# A minibinder and its contacts with a diphthamide synthase domain

The starting design was an 88-residue helical minibinder set against a diphthamide synthase domain-containing protein from Chloroflexota.

Target: MTEYAASWSGGKDSCFAYWKATSQGLKVSHLLNFINADSTKSMSHGLDSKLIALQAQAMGLPILQQKVTWETYEAAFKDAIAKLKLKGITGLVTGDIYLQEHKDWIDRVCGEVGVKALLPLWKIDSAVLLNDFIDAGFKAVIVSVKAKFLGKEWLGRQLDKKLASELGQLGVDVCGEAGEFHTFVYDGPSFKEPVKIGSTAVISRNDHWTLNIKEYTLG

Starting binder: MTAEELREALQEAFDERLEEAVARVPGGEGESRRILDAYIETLKSVLEDFEEAFEEFGSEDLDEEQFEKVLEQFRAYKLFELMMASQN

In silico complex, binder last:
Amino acid sequence: MTEYAASWSGGKDSCFAYWKATSQGLKVSHLLNFINADSTKSMSHGLDSKLIALQAQAMGLPILQQKVTWETYEAAFKDAIAKLKLKGITGLVTGDIYLQEHKDWIDRVCGEVGVKALLPLWKIDSAVLLNDFIDAGFKAVIVSVKAKFLGKEWLGRQLDKKLASELGQLGVDVCGEAGEFHTFVYDGPSFKEPVKIGSTAVISRNDHWTLNIKEYTLG
Amino acid sequence: MTAEELREALQEAFDERLEEAVARVPGGEGESRRILDAYIETLKSVLEDFEEAFEEFGSEDLDEEQFEKVLEQFRAYKLFELMMASQN
């Protein structure tokens, strides 16, 4: 029986991919998060690595946080998988949805290191994904927006049906597939307890408005 | 041109061309996937141009194997970076 790790961003897509895999009866026992080697931030969302670790703790799952750089990322990916294989992991779940080039990269790299790739969200319609995520009971907040698409007033808002409708009225992709916005999941069916978000601050970073979550706890 | 200078040149060309390509993407339904497609086409275009320039002019500091390794690493890293950004 294949035992999986889930590629993990802390946001809705990786979380929903995890949930779909476990809902199908697959064993997903570890999270894999990539960290920019030059910072404490996640590669995909800019979220603090300690916040992502607390999120994993809230889910009762161990997390491997692998540092990557421009020059080392594929080697670091393979190294992370090698570490996971020592724990009995032979499969990887990812939240990839659309780009064939992403699927091809994942299939090649996983094939080279001898692990099975699973993409539970592959080619599912964006609106269906978002509705199913919300209907499953997940709770998430907007933590980053590209300034040219969305203003900073969107930060900290809960990702619910009302917000999805407002995004649709603006013509913004409701899943943020091109990085128009990013999310942090703080509660849901896969959580043993919520992550409680405390004080926050809005900052400007790389043509984005970002919600810097300064205080956070379990409970 | 050193490997690091080549990396910087690739990044600069990519960022400039991506910005221009994204600006031409029609808004509305399907915009995000068109942006993703533009990212991929920009990446291919930049890499093709740099390969053609190397084939014609070479490099003072890099042989073909070293040059192709940098381009391969750049291609794969930009795809990884996009994958992380798009996996909201």

All structures and binding outcomes here were predicted, and none was tested by experiment.

On binder helix 2, L36 lay against target Y98, L99 and A178, while binder R33 and K44 formed salt bridges with target E177 and E101, respectively. Helix 3 ran along the target's aromatic W70, Y73, H102 and W105. The binder's last residue, N88, made a network of hydrogen bonds around target K12, D13, F181 and T183. This design was the first baseline, the best design so far, from which a mutant was made and against which it was judged.

## 1. A76N and N88T

For the A76N/N88T mutant, predicted binding deteriorated sharply. No reliable bound arrangement emerged. Binder A76 had touched target Y73, and N88 had tied down the binder's tail. The shorter, branched threonine may have been unable to sustain that network, although either change could have been responsible.

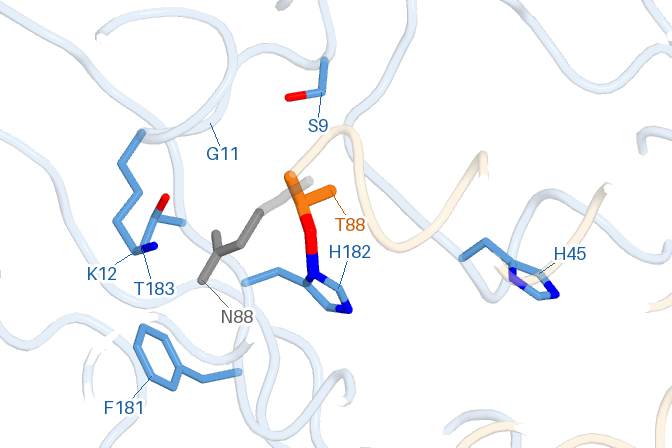
N88T near target K12, F181, H182 and T183, with the old side chain gray, the new one orange and target residues blue. Dashes in these pictures mark polar contacts in a single prediction; a bond that most other predictions lack is treated as absent in the text.

## 2. M83T and Q87H

M83T with Q87H left predicted affinity about as it was. Binder T83 hydrogen-bonded to target H102 but lacked methionine's reach to target W105 and I106. Binder H87 kept a hydrogen bond to target D96 and added bonds to the backbone there and at G95. Polar gains may have offset nonpolar losses, and neither change was kept.

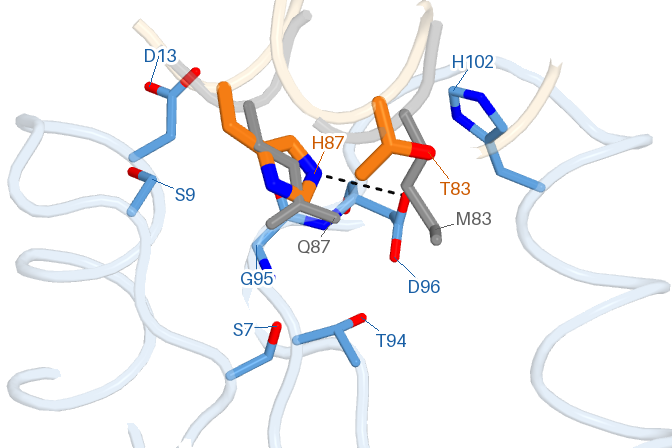
Q87H and M83T with target G95, D96 and H102.

## 3. R33Q and L36A

The R33Q/L36A mutant was predicted to bind far less strongly than the baseline. It could not be placed with confidence. Glutamine lacks the charge that had paired binder R33 with target E177, and alanine offers little of the surface that L36 had presented to target Y98 and L99. Both losses plausibly loosened helix 2.

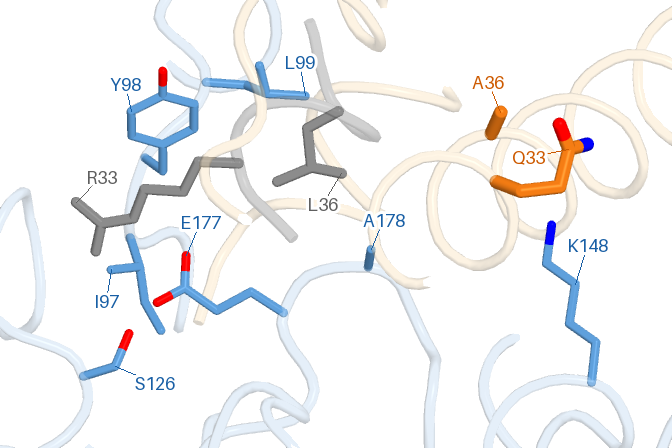
R33Q and L36A overlaid on the baseline pose, near target Y98, L99 and E177.

## 4. L36A and Y77K

L36A and Y77K made the design bind far worse in the prediction. Again its position was uncertain. Besides trimming the leucine, this mutant replaced the binder ring resting on target W70. The recurrence of L36A cast suspicion on it without isolating it.

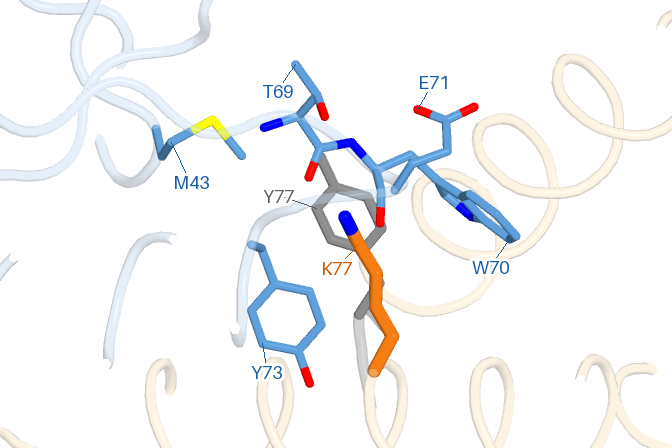
Y77K overlaid on the baseline pose, beside target W70 and E71.

## 5. L36F and Q87I

With L36F and Q87I, computed affinity fell steeply. No dependable complex was obtained. A rigid ring may have fitted poorly in the leucine's space, and an isoleucine side chain could not replace the hydrogen bond from binder Q87 to target D96.

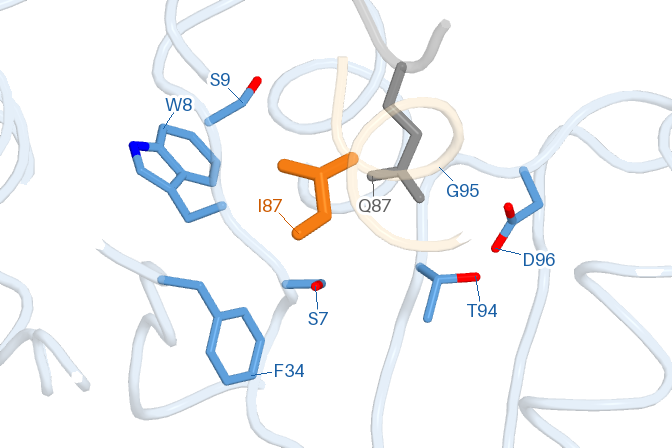
Q87I near target S9, G95 and D96.

## 6. G28H and M84Q

For the G28H/M84Q mutant, modelled binding deteriorated greatly. Its docking was unresolved. Binder G28 had only grazed target G171, whereas binder M84 had leaned on target M43 and S44. Losing glycine's backbone freedom in a loop, or making a nonpolar contact polar, could have accounted for the result.

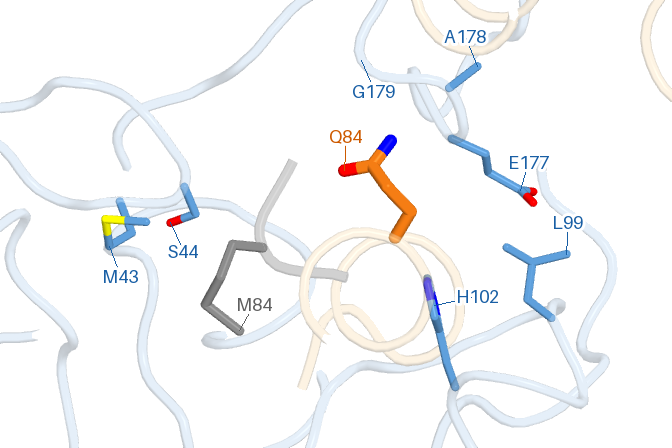
M84Q overlaid on the baseline pose, near target M43 and S44.

## 7. V70E and F80V

V70E with F80V improved predicted affinity. Binder position 70 made no lasting target contact before or after. Binder F80 had met only target Y73, but the smaller valine nestled among target W70, Y73 and W105, and binder M84 also reached that tyrosine. A closer fit to the aromatic patch was the likelier explanation, though it was not isolated. Both changes entered the baseline.

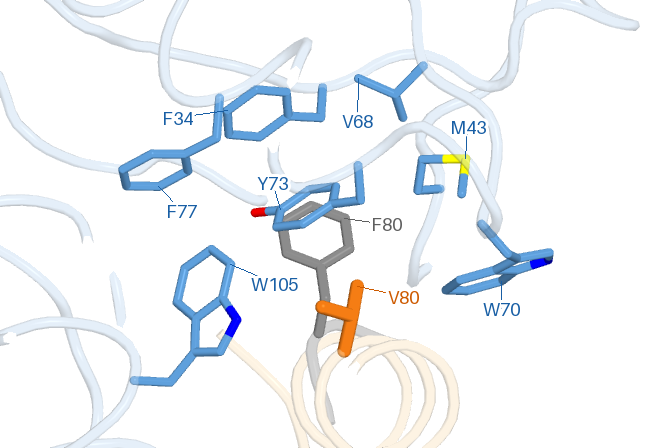
F80V among target W70, Y73 and W105.

## 8. V80Y and S86K

The V80Y/S86K mutant was expected to bind less strongly than the new baseline. Binder Y80 touched target V68 and Y73 but neither tryptophan, while K86 pressed on target E177, which serine had merely brushed. The binder shifted, gaining a salt bridge from its E31 to target K148 but losing helix 2 contacts with target I124, D173 and A178. Added bulk at either position may have displaced it.

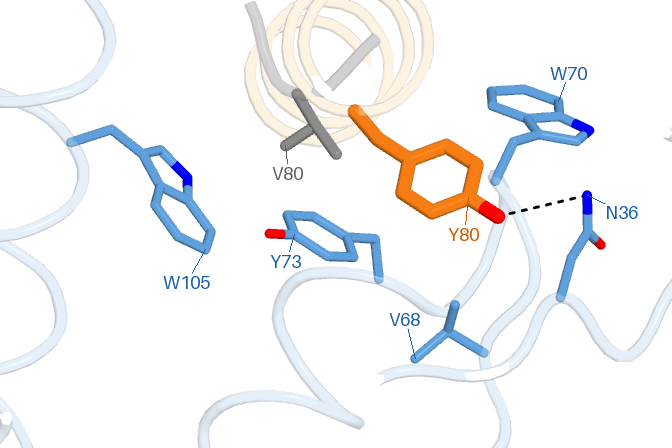
V80Y with target V68, W70, Y73 and W105.

## 9. L36A, V80F, M83R and Q87L

Together, L36A, V80F, M83R and Q87L made predicted binding worse. Binder R83 gained a salt bridge to target D96, and the backbone of binder L87 bonded to target H182, but binder positions 80 and 83 both left target W105. Binder A36 scarcely reached target Y98 and L99, and helix 2 lost hydrogen bonds to target Y98 and I124. The new polar contacts apparently did not compensate.

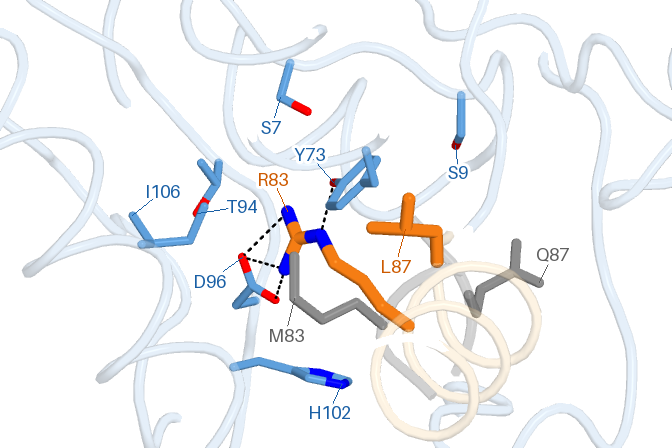
M83R and Q87L near target D96, H102 and I106.

## 10. E20R, A76I, Y77K and V80Y

With E20R, A76I, Y77K and V80Y, predicted affinity rose. Binder I76 and Q73 newly met target W70, and binder K77 preserved contact with it, as lysine's long hydrocarbon stem can with a ring. Binder Y80 spanned target M43, T69, W70 and Y73, while R20 had no stable partner on the target.

Fuller enclosure of the tryptophan probably helped. Since V80Y and Y77K had each appeared in a poorer mutant, the accompanying changes evidently mattered. All four were carried forward.

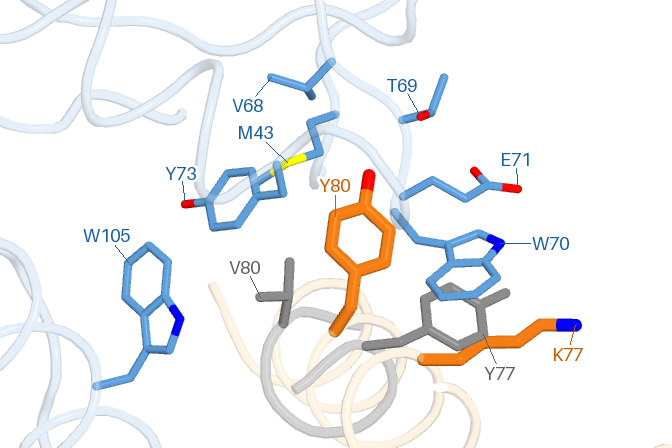
V80Y and Y77K with target M43, T69, W70 and Y73.

## 11. K77Y and Y80F

For the K77Y/Y80F mutant, predicted binding deteriorated severely. Both restored rings touched target W70, but binder F80 lacked tyrosine's contacts with target M43 and T69, and binder Q73 left the tryptophan. The hydroxyl and flexible lysine may have helped seat helix 3, though these modest differences hardly explained so large a drop.

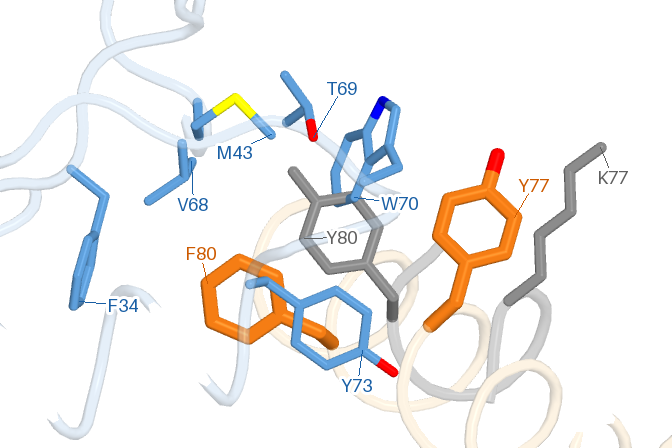
Y80F and K77Y beside target M43, T69, W70 and Y73.

## 12. S32I and L36Y

S32I with L36Y greatly weakened computed affinity. Binder I32 reached target F149 but gave up serine's hydrogen bond to target E180. Binder Y36 lost target L99, and binder R33 lost its bond to the backbone of target I124. Larger residues seemed to fit this face of helix 2 poorly.

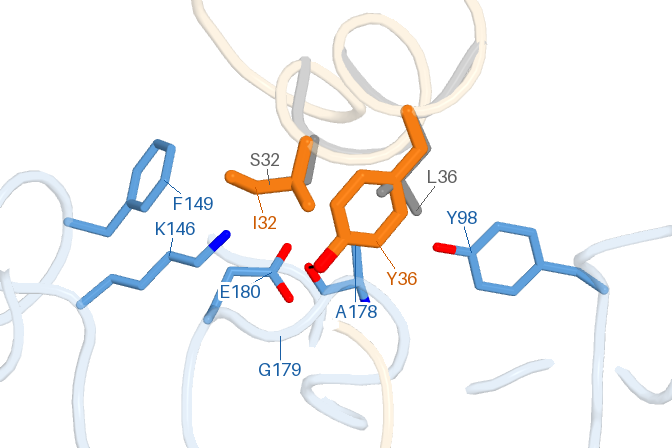
S32I and L36Y near target Y98, F149 and E180, with the old binder overlaid on the new pose.

## 13. I35R and M83F

The I35R/M83F mutant was predicted to bind more strongly than the baseline. Where binder I35 had touched target A178, arginine lay along target F149 and formed a salt bridge with E180. Binder F83 gave up methionine's contact with target Y73 but kept H102 and added L99, E101 and W105. Charge pairing and broader ring contact could both have contributed, and both changes were retained.

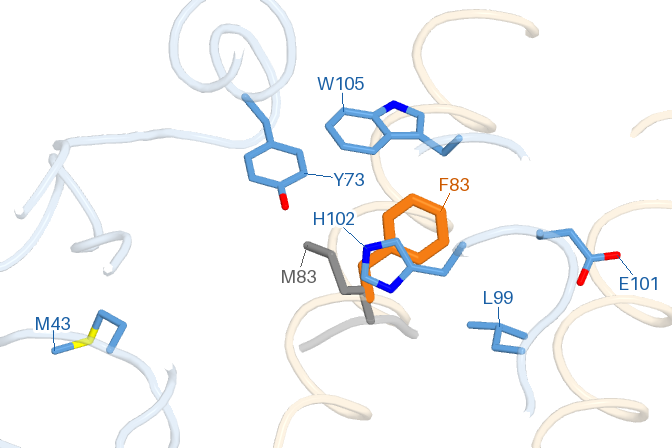
M83F among target L99, E101, H102 and W105.

## 14. R33H and F83R

R33H and F83R made modelled binding worse. Binder H33 hydrogen-bonded to target E177 but lost the salt bridge and the bond to target I124. Binder R83 again paired with target D96, while leaving target L99, E101 and W105. As in mutant 9, that ion pair seemed insufficient to repay the losses.

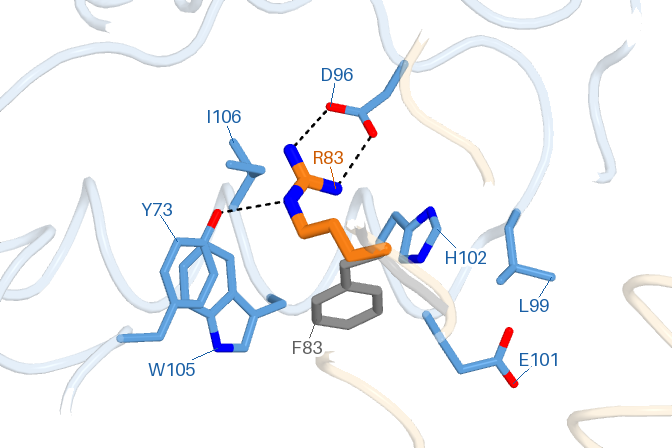
F83R with target Y73, D96, H102 and W105.

## 15. Y80F and F83M

With Y80F and F83M, predicted affinity fell. Binder F80 kept tyrosine's partners and added target V68, whereas binder M83 touched only target Y73 and H102. The contacts pointed toward poorer coverage by position 83, although a cost from the missing hydroxyl could not be excluded.

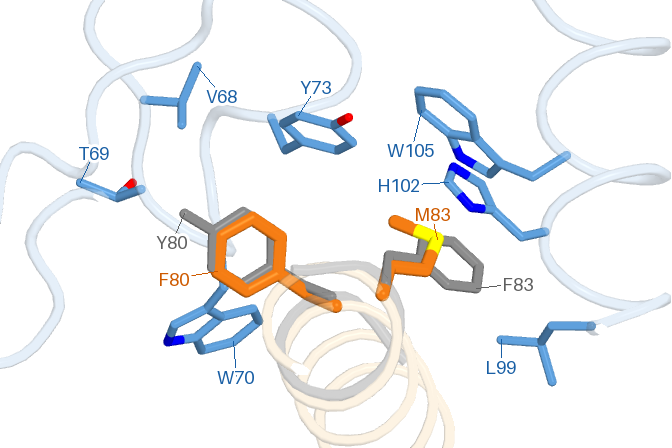
Y80F and F83M near target W70, Y73, H102 and W105.

## 16. K77Y and Y80F

When K77Y and Y80F were repeated on the updated baseline, predicted binding again deteriorated sharply. Binder Y77 stayed on target W70, but binder I76 and F80 lost it, with F80 lying against target Y73 and W105. The pair appeared to disturb the grouping around target W70 in both backgrounds.

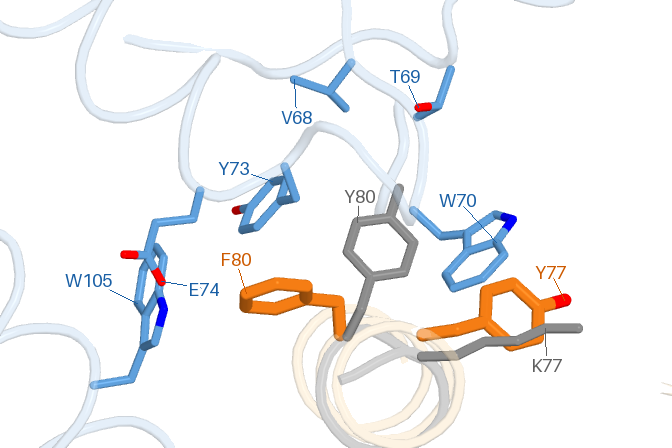
Y80F and K77Y with target T69, W70, Y73 and W105.

## What the target favored

Mutant 13 was the best design, with far better predicted binding than the start. It carried E20R, I35R, V70E, A76I, Y77K, F80Y and M83F.

Final binder: MTAEELREALQEAFDERLERAVARVPGGEGESRRRLDAYIETLKSVLEDFEEAFEEFGSEDLDEEQFEKELEQFRIKKLYELFMASQN

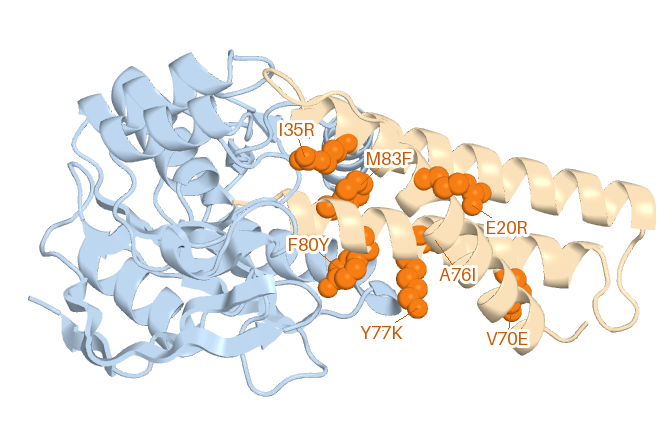
The final complex, with the target pale blue, the binder pale orange and side chains that differ from the start as orange spheres.

Because changes always came in groups, preferences at single positions remained inferences. On binder helix 2, the predictions favored a small hydrogen-bonding S32 and positive R33 and R35 facing target E177 and E180, with a medium-sized aliphatic L36 against target Y98. On helix 3, they favored nonpolar I76, long and flexible K77 and aromatic Y80 around target W70, and a phenyl ring at binder position 83 against target L99, H102 and W105. At the tail, they favored keeping the polar N88 and its hydrogen bonds to the target backbone. Binder R20 and E70 had no evident interface role.

The predictions disfavored mutants that shrank or enlarged binder L36, replaced R33, put arginine at position 83, or restored Y77 and F80 together. Overall, they rewarded coverage of the target's aromatic patch while helix 2 stayed seated against the acidic loop.